# Minibinder design against a Streptococcus polymerase nucleotidyl transferase domain-containing protein

Target sequence: MTLAKLHFNDQGNLNGGILTNISLAQIQSTLVDNFPNSTTRTRNFQALSTFLKNLDSNIITRIWLDGSFCTQKENPKDIDVLLFFKHSPDIEKYLKDIKEKASTCLDIYQIGDKDHIEKTRPIYSHMAHNETYWMGQFGFDRNRNHKGIIELKTENLK

Starting binder sequence: GRMEIARRLFERLLEAFKRLNYDAAADVLDEIARHGVIDEVRDLAVERAESDPGDAPAAREVIQALEILKQ

The two are predicted to dock like this:
Amino acid sequence: MTLAKLHFNDQGNLNGGILTNISLAQIQSTLVDNFPNSTTRTRNFQALSTFLKNLDSNIITRIWLDGSFCTQKENPKDIDVLLFFKHSPDIEKYLKDIKEKASTCLDIYQIGDKDHIEKTRPIYSHMAHNETYWMGQFGFDRNRNHKGIIELKTENLK
Amino acid sequence: GRMEIARRLFERLLEAFKRLNYDAAADVLDEIARHGVIDEVRDLAVERAESDPGDAPAAREVIQALEILKQ
């Protein structure tokens, strides 16, 4: 697939459903550099970049970004971040530790990553249901307009 | 018996979800399906969600997983 482009639609949301193959450089260009008068976006992006750099890609496999940072709002206060994890010994402690160390401008949630369970196992449908729930939470605004979700693969950030 | 198996599998699935251990949860859910005790484990989860506030979130996850499995 060619590089996806980050574009705002007429509602001020990112256009398109799950936006894949997006780089941190594209995020900076579209969501930070395009807002030269913003008092929050540089700080939000710096916090996000630091957080993502320190993730263990063997535990956190992909990430969704959403919230007003992913809209045309001039001064979003935070970034909504959904972490997809695969099992690791002490996963509870790992998730607690990275959330406690994260900047308070990051609102961090987590679910198990269905893509690391075979589709034929009964648990897969439950994990897929959980992902669909978050697709609904992140993929629409208060007025039920479509809102793009940025998906990052953690291994591509190292 | 059947209920003894269901109780053991319920406790294992509950603990797996409490620990965010989806690999263990997968193994237990496979066993629940194989033994045909979906309804029995679901009933135990409903009772637990109502009787133990500390376990209620994990017990509700058990209920959801089993309802999806029945479909």

All structures and binding outcomes here are computed, and none has been measured.

## Helix 4 and the region around the start of helix 2

Round 1 makes the edit Glu61Asp, and the model output is greatly impaired binding compared with the parent sequence, meaning the best design so far. Glu61, on the binder's helix 4, hydrogen bonds to the target's His126 and packs against it. Aspartate keeps the charge but is one methylene shorter, and it only grazes the histidine. Reach seems to matter here, and new packing by binder helix 2 does not compensate. The edit is dropped.

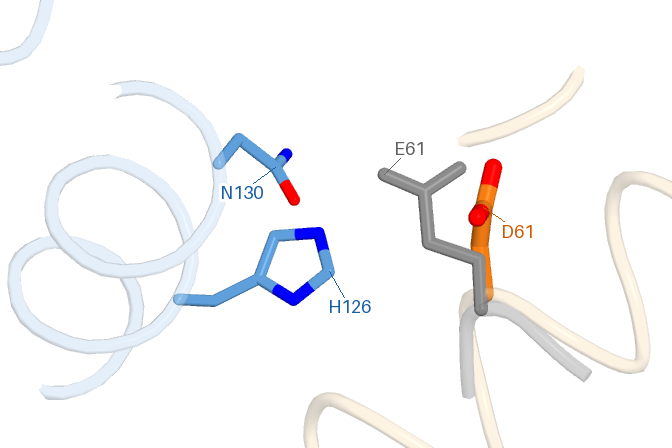
Glu61Asp beside His126 and Asn130, with the old side chain in gray, the new one in orange and the target's residues in blue. Each close-up shows one of several predicted models, with close polar atoms joined by dashes; some don't hold up in repeat predictions, and the text doesn't count them.

In round 2, the binder with Asn21His is predicted to underperform the parent sequence. Asn21 sits in the loop before binder helix 2, where it packs against and hydrogen bonds to the target's His87. Histidine keeps the packing but bonds to the backbone of the target's Pro89 instead, and the binder's Tyr22 loses contact with target Phe85. The larger ring may seat the loop less well, and Asn21 stays.

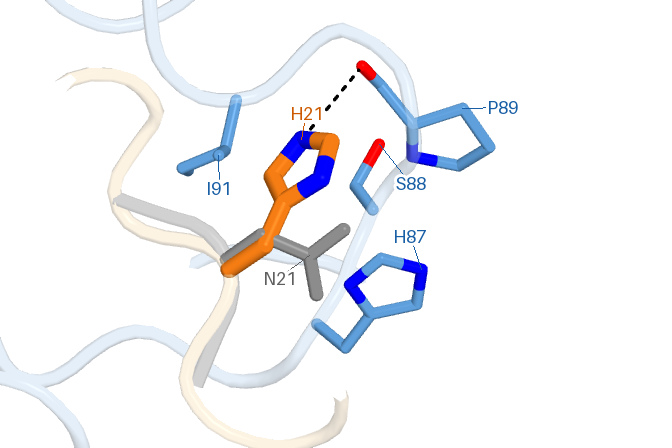
Asn21His with the target's His87, Ser88, Pro89 and Ile91.

Round 3 puts Glu61Leu in the binder, which sharply weakens predicted binding. Leucine has no polar group to take over the hydrogen bond to the target's His126, and the model can no longer place the binder reliably. There are no new contacts to interpret, but a hydrophobic side chain appears to be a poor substitute. Glu61 is kept.

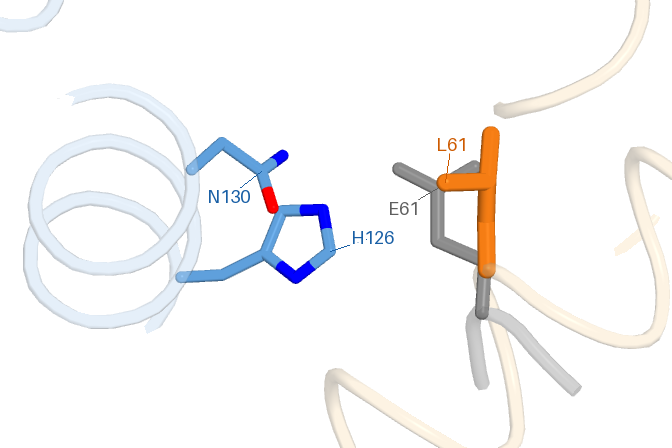
Glu61Leu near the target's His126 and Asn130.

For Ala25Phe in round 4, the model again reports greatly impaired binding. Ala25, on binder helix 2, only brushes the target's Ile123, and with phenylalanine no dependable binding arrangement emerges. A likely reading is that the space beside the alanine is too small for an aromatic ring. The parent sequence is unchanged.

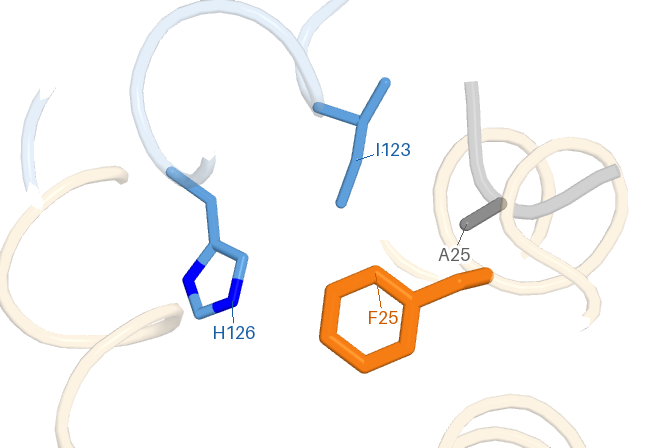
Ala25Phe near the target's Ile123 and His126.

The round 5 binder, with Asn21Gln, is expected to bind less well than the parent sequence. Glutamine carries the same amide on a longer arm. It gives up both the hydrogen bond and the packing with the target's His87 and bonds to the backbone of target Ser88. As with histidine, a larger side chain finds a different partner, which suggests that asparagine's length suits this loop. The edit is discarded.

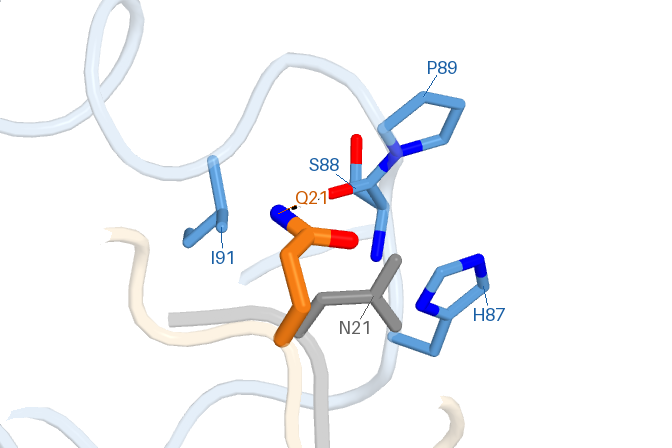
Asn21Gln with the target's His87, Ser88, Pro89 and Ile91.

## Facing the target's helix from Pro122 to Asn130

Leu29Ile, in round 6, leaves predicted binding about as it is. Leu29, on binder helix 2, rests on the target's Pro122 and Ile123. Isoleucine keeps only Ile123, and the binder's Phe17 loses its own contact with that residue. The patch seems to tolerate either hydrophobic isomer, but with no clear gain Leu29 remains.

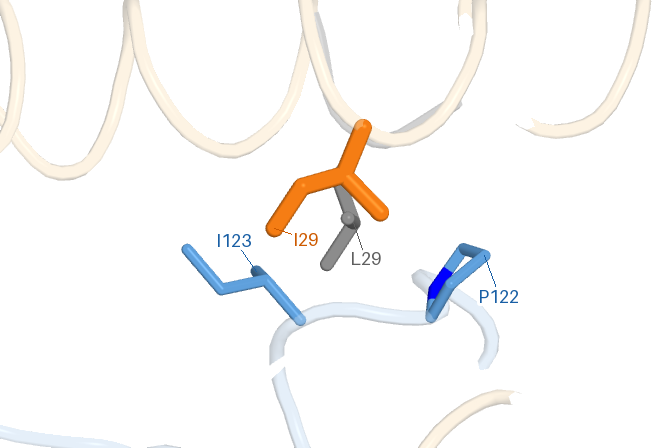
Leu29Ile against the target's Pro122 and Ile123.

Round 7 tests Ala65Pro, and computed binding is severely impaired. Ala65, on binder helix 4, lies against the target's His126. Proline touches both His126 and Ile123, but the binder loses the packing of Glu61 on His126, the packing of Leu29 on Pro122 and the hydrogen bond from Gln64 to Asn130. Proline is bulkier and lacks the backbone NH that a helix uses, so it probably both crowds and distorts this segment. Ala65 stays.

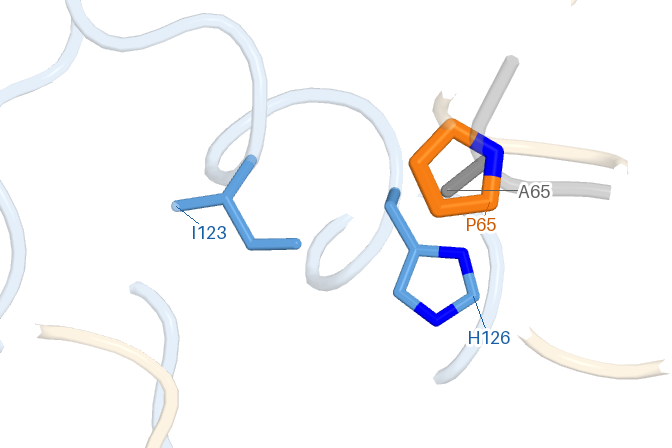
Ala65Pro against the target's Ile123 and His126.

With Glu61Arg in round 8, the binder is predicted to fall far short of the parent sequence. A long, positively charged hydrogen bond donor replaces the carboxylate that engages the target's His126, and the modelled placement becomes uncertain. Alongside aspartate and leucine, this suggests that the site needs an acceptor with glutamate's reach. The edit is not kept.

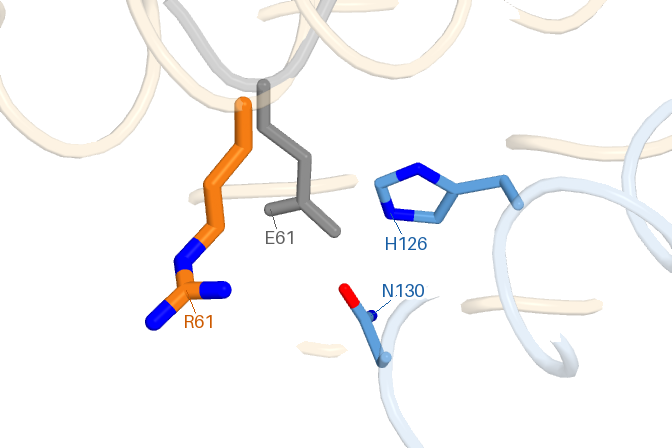
Glu61Arg near the target's His126 and Asn130.

Round 9 introduces Ala65Ile, which greatly weakens predicted binding. Where alanine fits its methyl group against the target's His126, isoleucine brings a much larger branched chain, and the model finds no trustworthy complex. The two helices probably approach too closely to admit it, and the parent sequence stands.

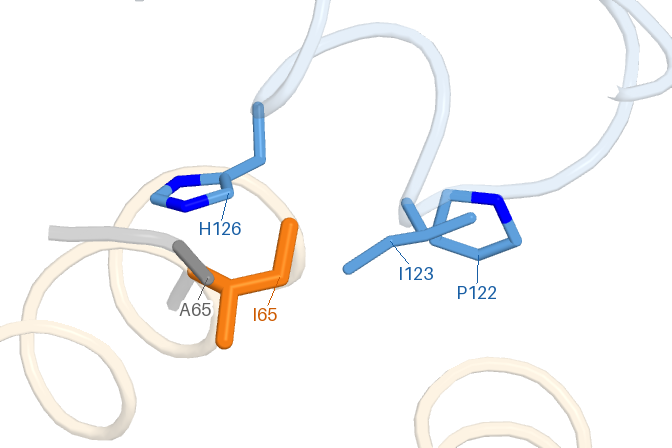
Ala65Ile near the target's Pro122, Ile123 and His126.

## Helices 1 and 4

The model output for Met3Leu in round 10 is improved binding. Neither residue at this position on binder helix 1 makes lasting contact with the target. The only interface change is that the binder's Asn21 loses its hydrogen bond to target His87, so the contacts do not explain the gain. An effect on the binder's own fold is possible. Met3Leu joins the parent sequence.

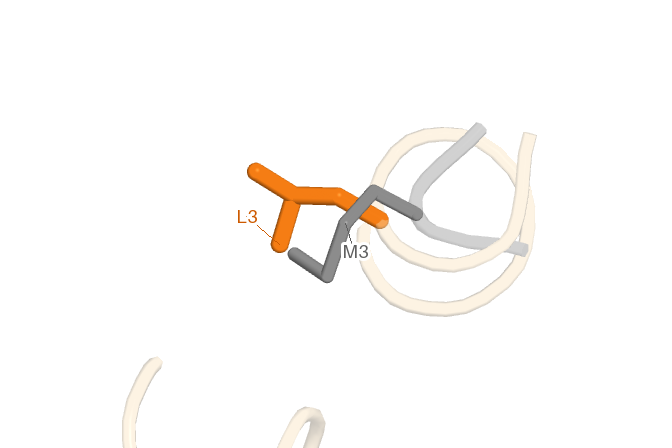
Met3Leu, with no target residue close enough to be drawn.

In round 11, the binder carrying Ala65Thr is expected to perform far below the new parent sequence. Threonine keeps the packing on the target's His126 and adds a hydrogen bond to it, while the binder's Arg19, Tyr22 and Ala26 also gain contacts. Those additions do not account for a decline. Like isoleucine, threonine branches next to the backbone, so it may crowd the site and suit the helix less well than alanine. It is dropped.

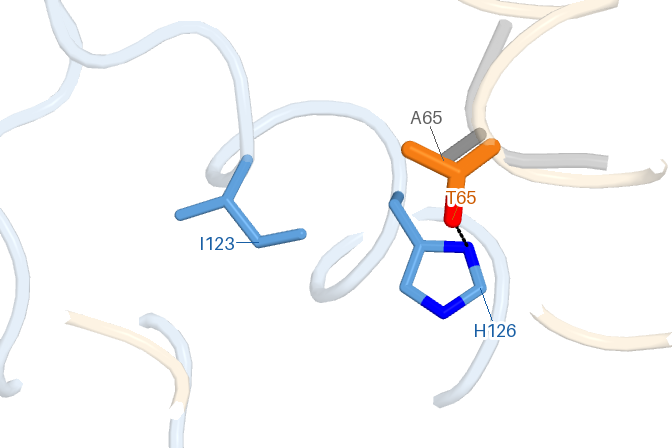
Ala65Thr against the target's Ile123 and His126.

Round 12 repeats Glu61Asp, now alongside Leu3, and it again weakens predicted binding by a wide margin. This time aspartate packs on the target's His126, but it still misses the hydrogen bond. The salt bridge from binder Arg19 to target Glu92 also disappears, as does the contact of binder Leu69 with target Pro122, although helix 2 gains some packing. The missing bond to His126 is common to both aspartate rounds and is a plausible cause. Glu61 remains.

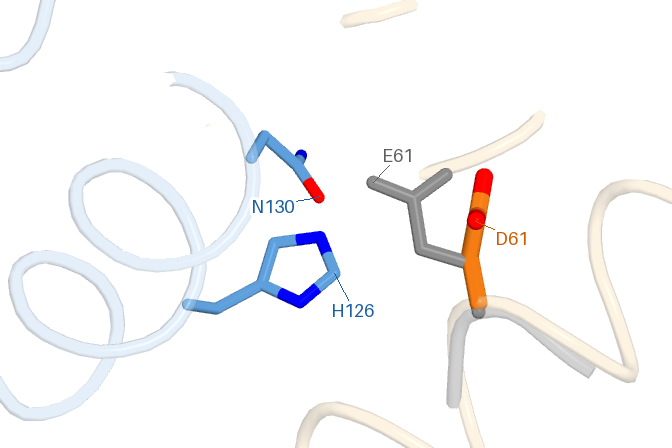
Glu61Asp near the target's His126 and Asn130.

Round 13 combines Phe17Leu and Ala65Ile, and the model reports impaired binding. Phe17, on binder helix 1, packs on the target's Ile123 and His126. Leucine holds neither, while Ile65 now touches both, and the binder's Gln64 stops packing on target His129. The decline is milder than for Ala65Ile in round 9, perhaps because removing the ring makes room for isoleucine. That is uncertain, since the parent sequence has also changed and Phe17Leu is not tested alone. Neither edit is kept.

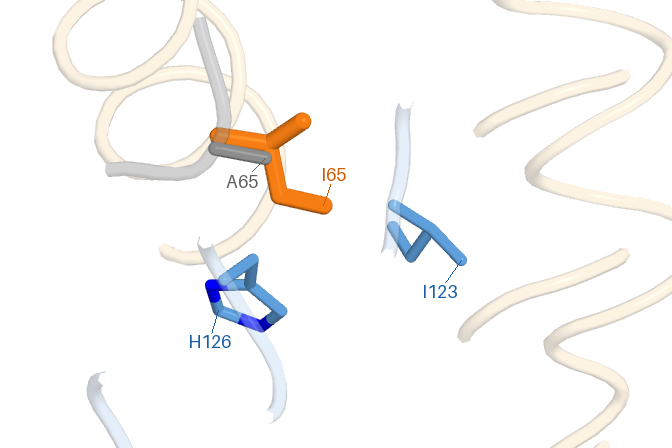
Ala65Ile, one of this round's two edits, against the target's Ile123 and His126.

## Helix 2 and its neighbors

The round 14 binder, with Val28Ala, is predicted to outbind the parent sequence. Position 28, on binder helix 2, has no stable target contact before or after. Nearby, the binder's Asn21 recovers its hydrogen bond to target His87, and Tyr22 packs on target Gly112. Alanine favors helices more than valine does, so it may help settle this stretch indirectly. Val28Ala is carried forward with Met3Leu.

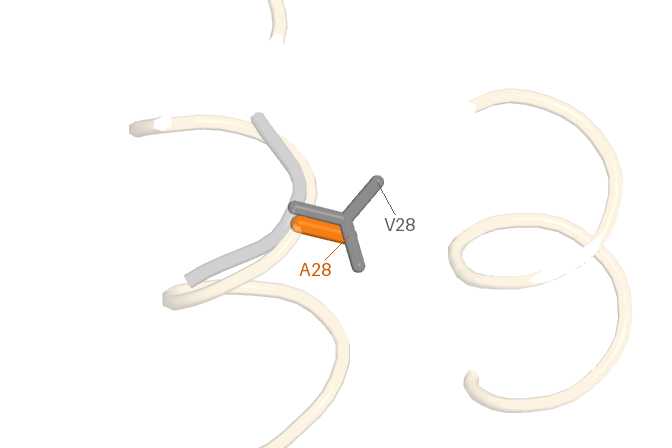
Val28Ala, with no target residue near enough to be shown.

Ala33Leu, in round 15, leaves expected binding essentially unaltered. Ala33, further along binder helix 2, scarcely reaches the target's Pro122. Leucine packs on that nonpolar ring, and the binder's Ile68 gains contact with target His126. The extra packing brings no clear benefit, and the edit is not adopted.

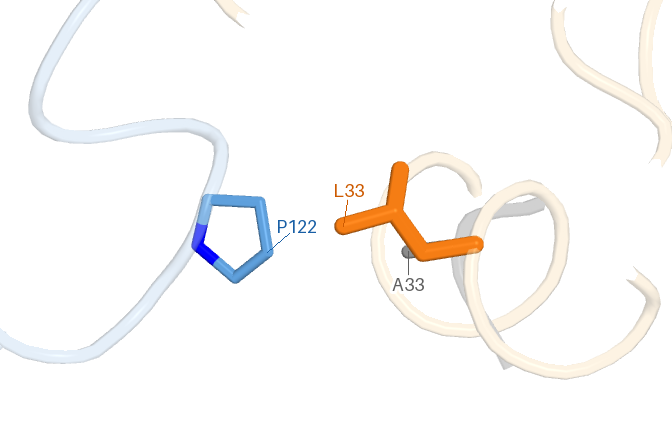
Ala33Leu against the target's Pro122.

For Ala33Leu together with Leu69Ala in round 16, the model gives improved binding. Leu33 again packs on the target's Pro122, while position 69, on binder helix 4, lets go of that same proline. The binder's Ala25 and Ile68 gain contact with target Ile123 and His126 respectively, and binder Asp23 loses its packing on target His87.

Since Ala33Leu alone is neutral, shortening residue 69 makes the difference when Leu33 is present. Two leucines may compete for room at Pro122, with a single one on helix 2 fitting better. Leu69Ala is not tested alone, so it may or may not need its partner. Both edits enter the parent sequence.

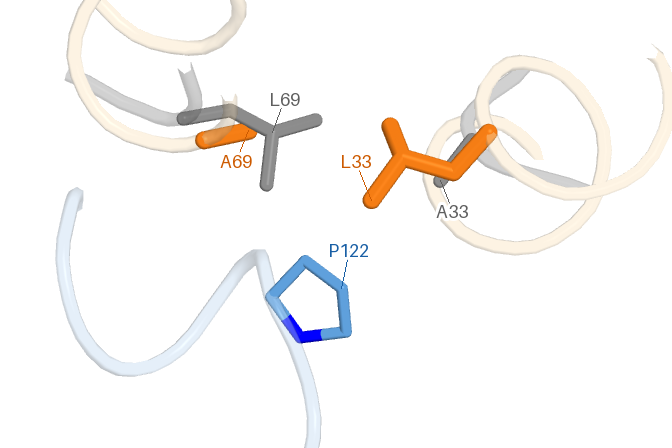
Ala33Leu and Leu69Ala around the target's Pro122.

In round 17, the binder with Asn21Leu and Asp23Thr is predicted to bind more weakly than the parent sequence. Leu21 cannot form asparagine's hydrogen bond to the target's His87 and only skims His87, Ser88, Pro89 and Ile91. Thr23, on binder helix 2, packs on His87, which aspartate merely grazed, and binder Ala25 loses target Ile123. The decline is consistent with the earlier replacements of Asn21, but the two edits cannot be judged separately. Both are dropped.

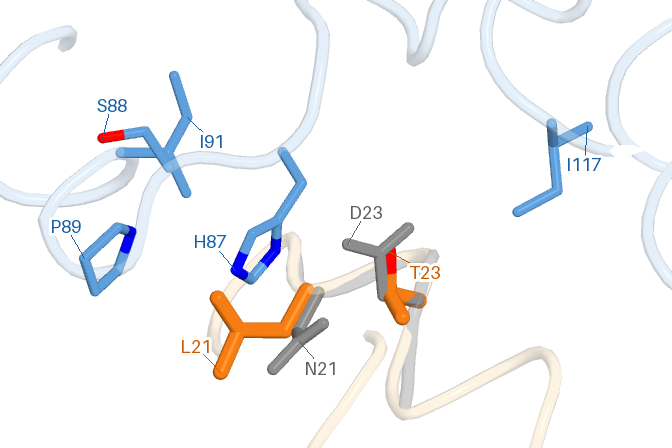
Asn21Leu and Asp23Thr with the target's His87, Ser88, Pro89, Ile91 and Ile117.

## The resulting complex

The best design is the one from round 16, carrying Met3Leu, Val28Ala, Ala33Leu and Leu69Ala. It is predicted to bind far better than the starting binder, and its interface is modelled with confidence.

Final binder sequence: GRLEIARRLFERLLEAFKRLNYDAAADALDEILRHGVIDEVRDLAVERAESDPGDAPAAREVIQALEIAKQ

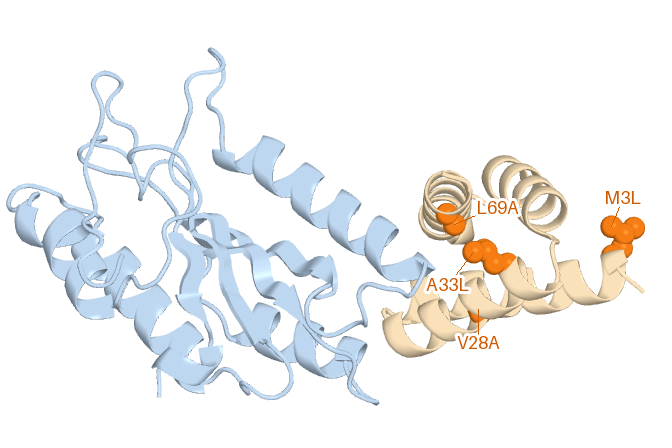
The whole final complex, with the target in pale blue, the binder in pale orange and the side chains that differ from the start as orange spheres.

## What the target wants from a binder

The predictions favor a close fit around the target's His126. Binder position 61 prefers glutamate, which has the reach to hydrogen bond to it, and position 65 prefers a small alanine. The binder's Phe17, Gln64 and Ile68 also pack on this histidine, and Gln64 hydrogen bonds to target His126, His129 and Asn130.

The target's Pro122 and Ile123 take nonpolar side chains, supplied by binder Phe17, Ala25, Ala26, Leu29 and Leu33. Isoleucine is tolerated at 29, and Leu33 does better with alanine at 69 than with leucine.

Beside the target's His87, asparagine is favored at binder position 21. The binder's Leu20 and Tyr22 cover target Phe85, and Tyr22 also meets Gly112 and Met127. Salt bridges join binder Arg19 to target Glu92, and binder Asp27 and Asp30 to target Arg121. These positions are never edited, so their importance is inferred from the structure alone. Away from the contacts, the predictions favor leucine at binder position 3 and alanine at 28.

The predictions argue against a shorter, nonpolar or positive side chain at binder position 61, proline or a branched residue at 65, an aromatic ring at 25 and larger residues at 21. Added contacts alone are a poor guide, since several of the designs predicted to bind worst gain them.